A nanobody on a helical protein: which mutations help at the interface?

The surface that this binder covers is mostly helical. It has an acidic stretch at one end, a short polar loop beside it, and a helix that shows two tyrosines. The flexible start of the target's chain lies along one edge. The target is a DUF1311 domain-containing protein from Pseudomonadota, and the binder is a nanobody, a single antibody domain that makes most of its contacts through three loops, CDR1, CDR2 and CDR3. Every structure here, and every gain, loss or tie, is a computed estimate and not a laboratory measurement.

Target sequence: MRVDGMRAGLLCAALVTGWPATAAESAGDYGGSLSRVYLAHQRLLAVRDACDRAFPAQAKANEKAYAAWRARHKALLAELDARVAMMIRGSSKDEKDYMRNIGKYEGTILEYRNGERDDLLAQPRDGMEQGCADYRSYLTGSGSDFTKEYADELRELRKRKLPQE

Starting binder sequence: EVQLVESGGGLVQAGGSLRLSCAASGSISLKRYMGWYRQAPGKQRVVVASITGRGITDYSNSVKGRFTISRDNAKNTVYLQMNSLKPEDTAVYYCWLEGVYGEEYWGQGTQVTVSS

Predicted complex (target, then binder):
Amino acid sequence: MRVDGMRAGLLCAALVTGWPATAAESAGDYGGSLSRVYLAHQRLLAVRDACDRAFPAQAKANEKAYAAWRARHKALLAELDARVAMMIRGSSKDEKDYMRNIGKYEGTILEYRNGERDDLLAQPRDGMEQGCADYRSYLTGSGSDFTKEYADELRELRKRKLPQE
Amino acid sequence: EVQLVESGGGLVQAGGSLRLSCAASGSISLKRYMGWYRQAPGKQRVVVASITGRGITDYSNSVKGRFTISRDNAKNTVYLQMNSLKPEDTAVYYCWLEGVYGEEYWGQGTQVTVSS
């Protein structure tokens, strides 16, 4: 078991704590796969936020690199959003419950992103400077292609059809 | 390039304590986790404990309450205080670091042997 599996299991539970426990259990490999890919994207946002705060002169270049990466991943990110909505809807009793669960989900994601940002900002500044300089290079490299890096997760997710597909 | 240097392993009687240390050096990158894995003879390497930059810790169930992970950010060093050691804790303990982009770095491992 890897640390991401341990933390992802806890964050998978945290991602679904806005949802009934039975939905988390039924989502098994699916829920874990969705969390890993979805939260990987949230970490890219957290890195940008941390780096922009620590090194504001880089912010414009970071935003440009992220926008290009996001454009290349537009279809994937839309799929992830639709799958999250499907899970929330499937674990909600009615529209009032769905709206409440959406709010819990949004709060959980914000808390996760802010936590990842704050963990980065707690590090020595010299380490941050090099890592923040690498952010743009990462986004243009092959290691940032989520369709390849998360192929196993996406295969698991696609065992379940989206309503409009 | 990051290098991880472990120390503090050894032989101890059941019920005893050990403290592992791991210093990270070399090219500095954004660190997401530092922590410890262990590999018992004939078994897969598994997570023991992890710690984030702010000091948020996680432990495997088998060590929770007995082991304490801590870090010194200024020294890029992580520690594992191991109390109430059991023969089942016998393993090679590996220092581990994960960067924010998923890159992983491993120490060479230090043997911990708990005699009954």
């Amino acid at each position: 078991m890897r640390v991401d599996g341990m933390r992802a299991g806890l964050l998978c539970a945290a991602l679904v704590t806005g949802w009934p426990a039975t939905a988390a259990e039924s989502a098994g490999d699916y829920g874990g796969s969705l969390s890993r890919v979805y939260l990987a994207h949230q970490r890219l946002l957290a890195v940008r936020d941390a780096c922009d705060r620590a090194f504001p002169a880089q912010a414009k270049a970071n935003e440009k690199a992220y926008a290009a990466w996001r454009a290349r991943h537009k279809a994937l990110l839309a799929e992830l959003d639709a799958r999250v909505a499907m899970m929330i809807r499937g674990s909600s009793k009615d529209e009032k419950d769905y709206m409440r669960n959406i709010g819990k989900y949004e709060g959980t994601i914000l808390e996760y992103r802010n936590g990842e940002r704050d963990d980065l900002l707690a590090q020595p500044r010299d380490g941050m400077e090099q890592g923040c300089a690498d952010y743009r290079s990462y986004l243009t490299g092959s290691g940032s292609d989520f369709t390849k890096e998360y192929a196993d997760e996406l295969r698991e997710l696609r065992k379940r059809k989206l309503p409009q597909e | 390039e990051v290098q991880l240097v472990e120390s503090g392993g050894g032989l101890v009687q059941a019920g005893g304590s050990l403290r592992l240390s791991c210093a990270a050096s070399g090219s500095i990158s954004l660190k997401r986790y530092m922590g410890w894995y262990r590999q018992a003879p004939g078994k897969q390497r598994v997570v023991v404990a992890s710690i984030t930059g702010r000091g948020i810790t996680d432990y495997s169930n088998s060590v929770k309450g007995r082991f304490t992970i801590s870090r010194d950010n200024a020294k890029n060093t992580v520690y594992l205080q191991m109390n109430s050691l059991k023969p089942e804790d016998t393993a090679v303990y590996y220092c581990w670091l994960e960067g924010v982009y998923g890159e992983e770095y491993w120490g060479q491992g230090t043997q911990v042997t708990v005699s009954s």

Residues are numbered straight along each chain, not by an antibody scheme. In the starting model, the binder's CDR1 places R32 near the target's D4 and E116, with L30 against L120, M128 and G131. In CDR2, T52 and R54 meet the acidic D119. In CDR3, Y101 lies against the target's Y135 and Y138. Each candidate below is compared with the parent, the best design up to that point.

Is it true, as my colleague thinks, that a candidate with R32N in CDR1 and Y101L in CDR3 binds the target more poorly than the parent?
Result: Yes, your colleague is right; binding is predicted to be far weaker, and the parent stays. The parent's R32 forms salt bridges with the target's D4 and E116, while N32 finds no lasting partner. Y101 leaves Y135 and Y138, and L101 instead sits among L34, S35, Y38, M87 and I109. The whole binder is placed differently, so the drop can't be assigned to either mutation.

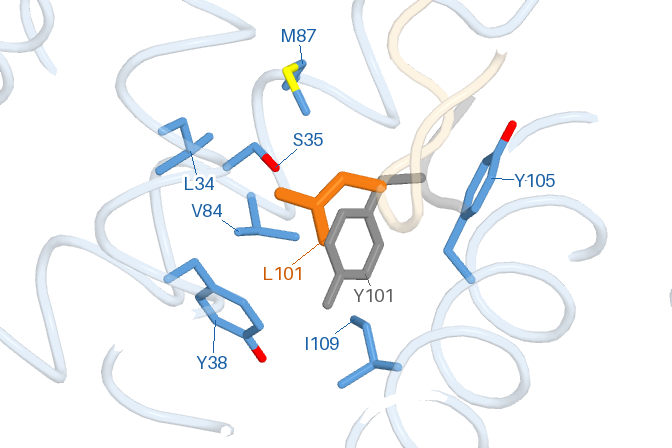
Close-up of Y101L, with the old binder laid onto the new pose; old side chain gray, new one orange, and target residues L34, S35, Y38, V84, M87, Y105 and I109 blue. The close-ups each come from a single predicted structure, whose polar contacts are dashed; the description keeps to bonds found in a majority of the models.

Any binding penalty from R32N alone, in CDR1?
Result: Yes, a penalty is predicted, though a plainer one than the last, and the parent stays. N32 keeps a hydrogen bond to the target's E116 but loses the salt bridges to D4 and E116. The likely reason is charge: asparagine is neutral and can't pair ionically with acidic residues. The pose also shifts, and the binder's Y33 gives up V3 and R7 for E116.

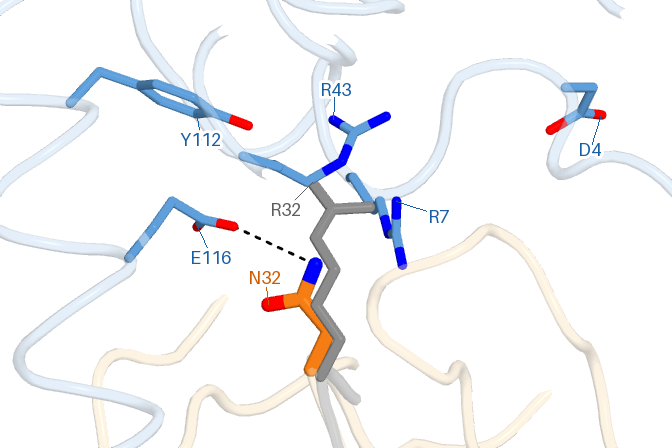
Close-up of R32N with target residues D4, R7, R43, Y112 and E116.

Is binding to the target worse or better with R32Q in CDR1 and Y101M in CDR3?
Result: Much worse, by prediction, so the parent stays. The parent's R32 pairs with acidic D4 and E116, and its Y101 lies on Y135 and Y138. For this candidate the model settles on no reliable placement, so the new contacts can't be read. Both mutations remove something, a charge in one case and an aromatic ring in the other, but their shares can't be separated.

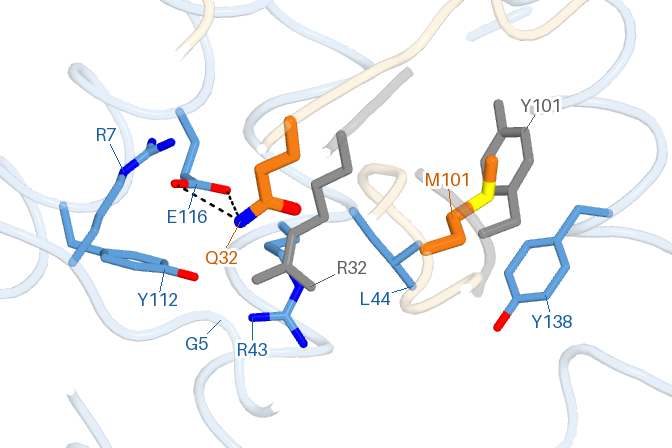
Close-up of R32Q and Y101M with target residues G5, R7, R43, L44, Y112, E116 and Y138.

Evaluate how S50G and Y59N, both in or beside CDR2, affect this binder compared with the parent.
Result: The candidate is expected to fall far short of the parent, which stays. S50 rests on the target's V3, and Y59 only grazes M6. Afterwards G50 lies loosely near L10 and L11, N59 touches nothing steadily, and the binder sits elsewhere on the target. The lost contacts are small, so they don't account for so large a drop.

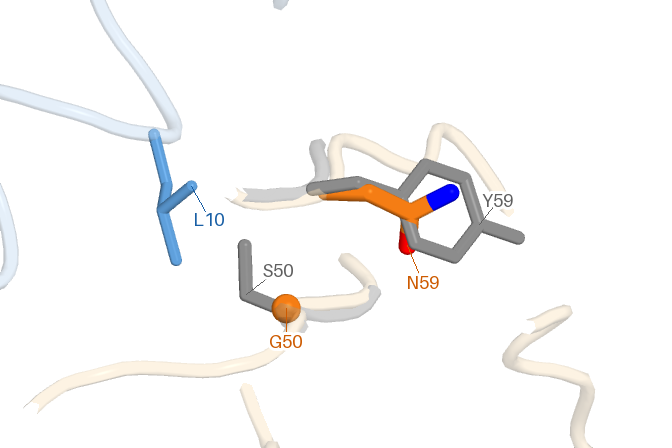
Close-up of S50G and Y59N, with the old binder laid onto the new pose and target residue L10 drawn.

Is it true, as my colleague thinks, that R54H in CDR2 with E98Y in CDR3 makes a poorer binder than the parent?
Result: Yes, and by a wide margin in the prediction; the parent stays. R54 forms a salt bridge with the target's D119 and also lies against G115 and D118. E98 sits near D4, where two negative charges face each other. No dependable pose emerges for the candidate. Histidine carries less positive charge than arginine at neutral pH, which may weaken the hold on the acidic patch, but E98Y could also contribute.

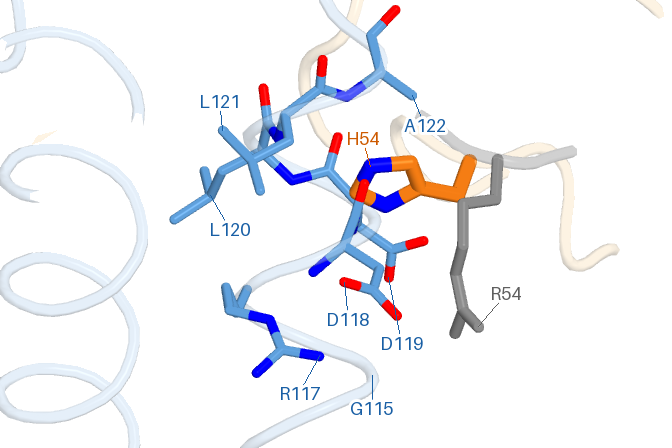
Close-up of R54H, with the variant laid onto the earlier design's pose and target residues G115, R117, D118, D119, L120, L121 and A122.

Any binding penalty from I28N and S29V, neighbors in CDR1?
Result: Yes, a large one is predicted, and the parent stays. Both original side chains make only light contact, I28 with G127 and Q130, and S29 with Q123, G127 and G131. N28 gains a hydrogen bond to the backbone of the target's G127, yet the binder as a whole is placed differently. One added hydrogen bond evidently doesn't make up for that, and the contacts don't show which mutation moves the binder.

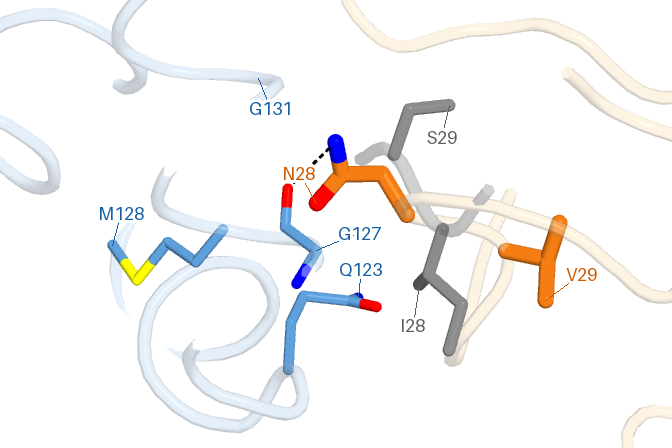
Close-up of I28N and S29V, with the old binder laid onto the new pose and target residues Q123, G127, M128 and G131.

Is binding to the target worse or better with Y101T, a single mutation in CDR3?
Result: Much worse, according to the prediction, and the parent stays. T101 still reaches the target's Y138 but no longer Y135. Threonine is small and has no ring, which probably leaves the two tyrosines poorly covered. The shift also costs R32 its salt bridge with D4. As nothing else is mutated, this large loss belongs to position 101.

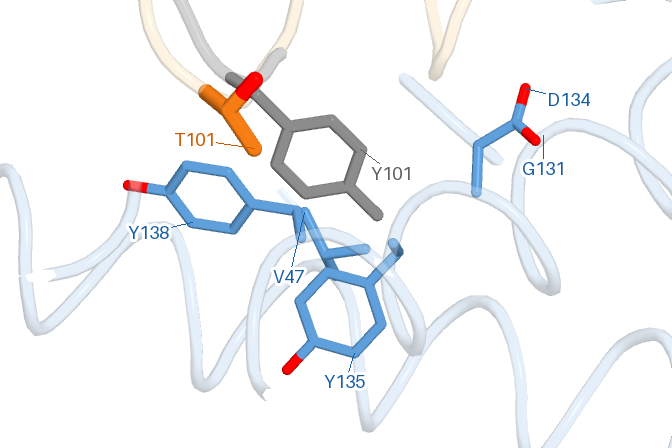
Close-up of Y101T with target residues V47, G131, D134, Y135 and Y138.

Evaluate how R32G in CDR1 and Y101F in CDR3 affect this binder compared with the parent.
Result: The candidate probably underperforms the parent by a wide margin, so the parent stays. Glycine removes the whole side chain that pairs with D4 and E116. Phenylalanine keeps the ring of Y101 and drops only its hydroxyl. The modelled pose is unreliable, so it remains open whether the hydroxyl matters or the loss of R32 dominates.

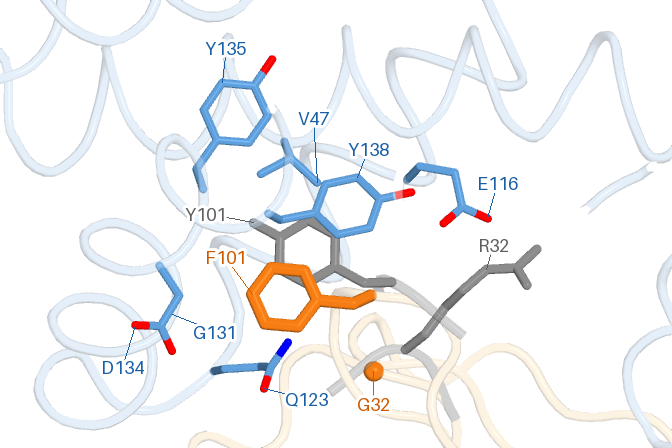
Close-up of R32G and Y101F, with the variant laid onto the earlier design's pose and target residues V47, E116, Q123, G131, D134, Y135 and Y138.

Is it true, as my colleague thinks, that S27G with Y33S, both in CDR1, binds the target more poorly than the parent?
Result: No, binding is predicted to be comparable, and the parent stays. S27 loses its hydrogen bond to the target's Q130, and Y33 loses V3 and R7. In the shifted pose the binder's S29 picks up Q130 and the backbone of G131. That exchange may offset the losses, which would make these two side chains replaceable, at least as a pair.

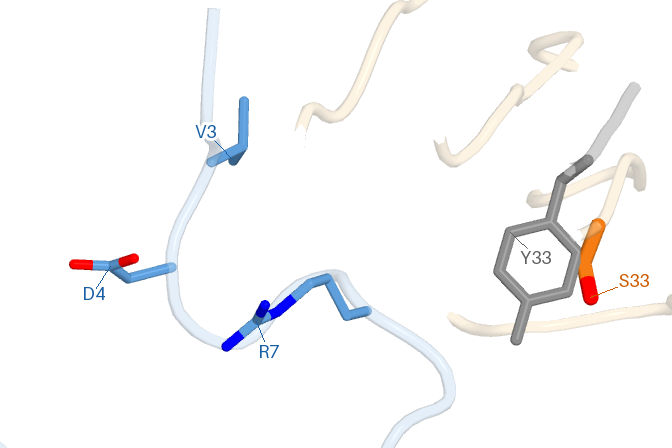
Close-up of Y33S with target residues V3, D4 and R7.

Any binding penalty from R32I in CDR1 together with E104F, late in CDR3?
Result: Yes, a penalty is predicted, and the parent stays. I32 lies against the target's R43 and E116 but can form no salt bridge. E104 gives up its salt bridge with R2, and F104 merely brushes R7. Each mutation swaps a charged side chain for a greasy one, a plausible reason for the loss, though the two effects aren't separated.

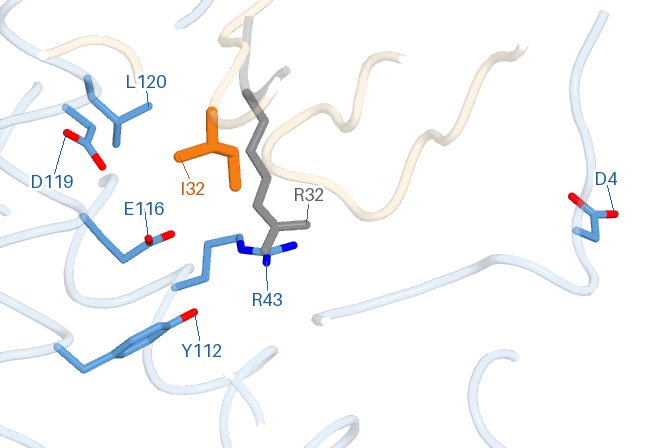
Close-up of R32I with target residues D4, R43, Y112, E116, D119 and L120.

Is binding to the target worse or better with T52K and G53Y, side by side in CDR2?
Result: Better, by prediction, and both mutations are carried forward into a new parent. T52 has a hydrogen bond to the target's D119; K52 stays against D119 and adds a salt bridge with E116. G53 has almost no contact, whereas Y53 covers A122, Q123 and P124, and its backbone hydrogen-bonds to D119. A positive charge facing acids and a broad ring over the loop both look favorable, but the gain belongs to the pair. It comes even though R32 loses its salt bridge with D4.

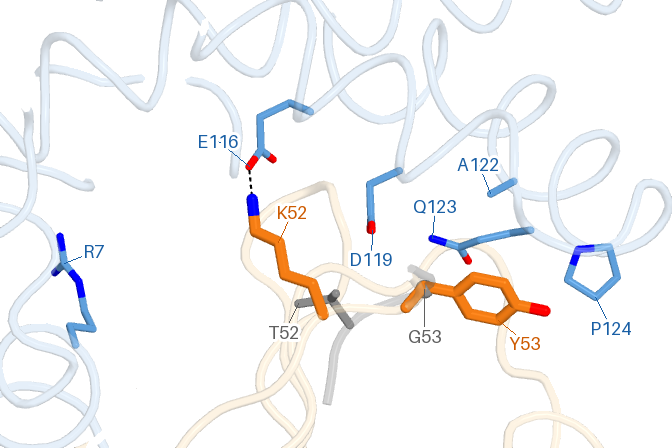
Close-up of T52K and G53Y with target residues R7, E116, D119, A122, Q123 and P124.

Evaluate how S50A in CDR2 and Y101D in CDR3 affect this binder compared with the new parent.
Result: The candidate is predicted to do far worse, and the parent stays. In this parent S50 has no steady contact. Y101 lies against the target's V47, D134, Y135 and Y138 and hydrogen-bonds to the backbone of G131 and Y135. The candidate's pose can't be trusted. Aspartate is small and negative, and would come near the target's own D134, so Y101D is the likelier culprit, though not a proven one.

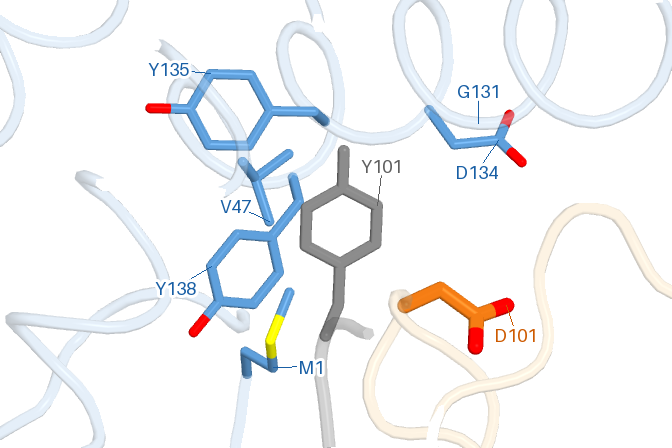
Close-up of Y101D with target residues M1, V47, G131, D134, Y135 and Y138.

Is it true, as my colleague thinks, that W96F with E98L, both in CDR3, binds the target more poorly than the parent?
Result: No, it is predicted to bind more strongly, and both mutations are carried forward. Neither position has a steady contact with the target before or after. The pose shifts, S29 gains a hydrogen bond to the backbone of G131, and R32 loses its salt bridge with E116. These contacts don't explain the gain, and the two mutations can't be told apart.

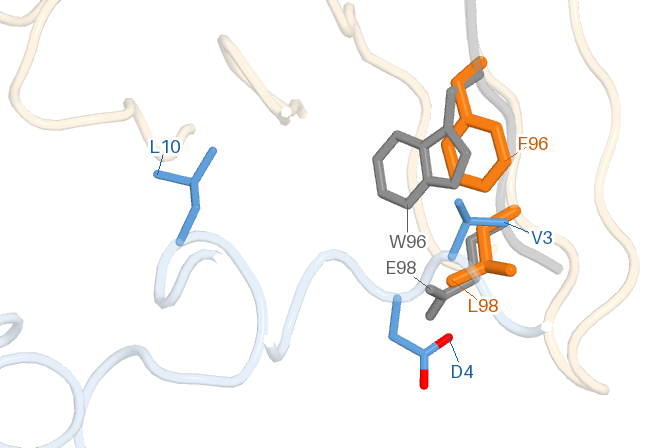
Close-up of W96F and E98L with target residues V3, D4 and L10.

Any binding penalty from S29H in CDR1 and K52N in CDR2?
Result: Yes, a penalty is predicted, and the parent stays. H29 keeps Q130 and G131 in reach and gains a hydrogen bond to the target's D134. N52 holds D119 but loses the salt bridge with E116, since asparagine has no charge. R32 recovers that salt bridge in the shifted pose, yet Y53 and R54 lose their backbone hydrogen bonds to D119. The loss belongs to the pair.

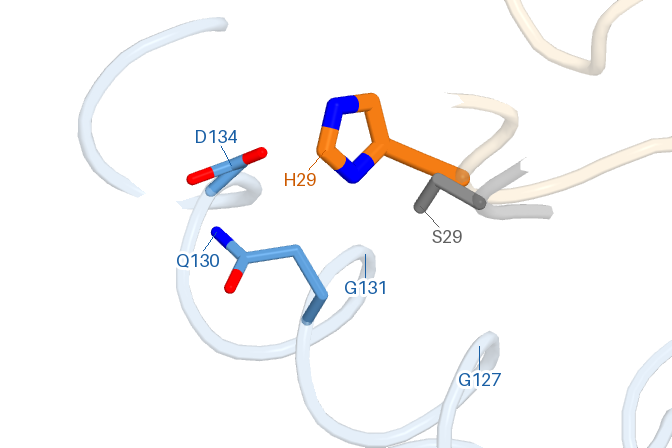
Close-up of S29H with target residues G127, Q130, G131 and D134.

Is binding to the target worse or better with K31I, a single mutation in CDR1?
Result: Better, by prediction, and K31I is carried forward. The listed contact is the same before and after: the backbone of residue 31 hydrogen-bonds to the target's Q123. The pose shifts somewhat, but the contacts don't say why isoleucine is favored over lysine.

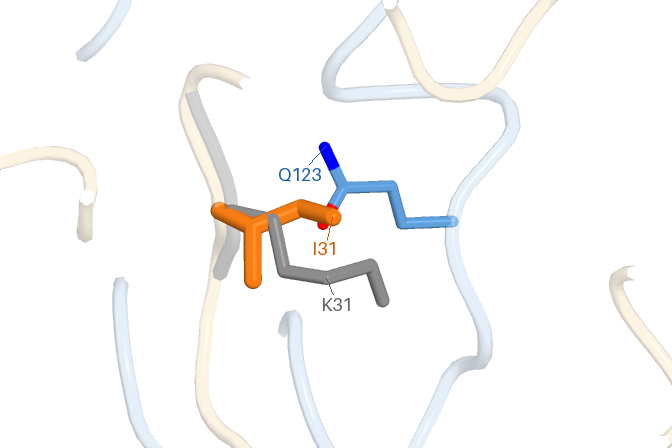
Close-up of K31I with target residue Q123.

Evaluate how L98S and Y101R, both in CDR3, affect this binder compared with the parent.
Result: The candidate probably underperforms the parent by a wide margin, and the parent stays. Residue 98 touches nothing steadily in either form. R101 keeps only Y138, losing V47, G131, D134 and Y135 along with the hydrogen bonds to the target's backbone. Arginine is long but has no aromatic ring, which may be why it covers this patch poorly.

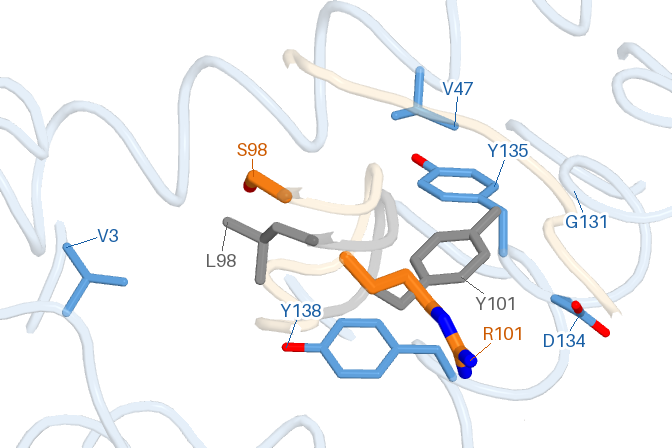
Close-up of L98S and Y101R with target residues V3, V47, G131, D134, Y135 and Y138.

The best design overall is therefore the parent that carries T52K, G53Y, W96F, E98L and K31I. It is predicted to bind far better than the starting binder.

Final binder sequence: EVQLVESGGGLVQAGGSLRLSCAASGSISLIRYMGWYRQAPGKQRVVVASIKYRGITDYSNSVKGRFTISRDNAKNTVYLQMNSLKPEDTAVYYCFLLGVYGEEYWGQGTQVTVSS

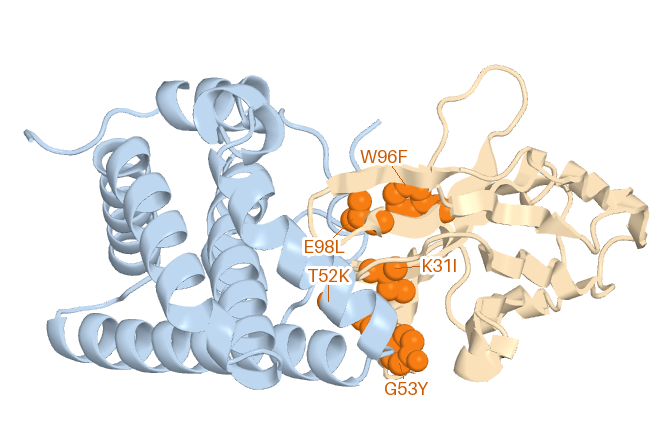
The whole final complex, with the target pale blue, the binder pale orange, and the side chains that differ from the start shown as orange spheres.

What does this target want from a binder? The predictions favor a tyrosine at position 101, set against the target's V47, D134, Y135 and Y138. Every replacement tried there comes out far worse, and threonine does so on its own. Small, charged or ringless side chains are best avoided; phenylalanine is unsettled, because it is tried only alongside R32G.

The acidic patch around E116, D118 and D119 favors positive charge from CDR2. R54 and K52 supply it in the final model, and Y53 covers the neighboring A122, Q123 and P124. The evidence for each comes from paired mutations, so it is suggestive only.

Position 32 needs more care. Replacing arginine with asparagine alone is predicted to hurt the starting design, yet the final model keeps R32 without its salt bridges, close to the target's like-charged R43. Its value there is untested.

In CDR1, L30 lies across L120, Q123, G127, M128 and G131, and was never varied. Isoleucine is favored at 31, and S29 looks worth keeping, though both changes to it came with partners. F96 and L98 are favored as a pair without direct contacts to explain them, a reminder that a contact list doesn't capture everything a prediction responds to.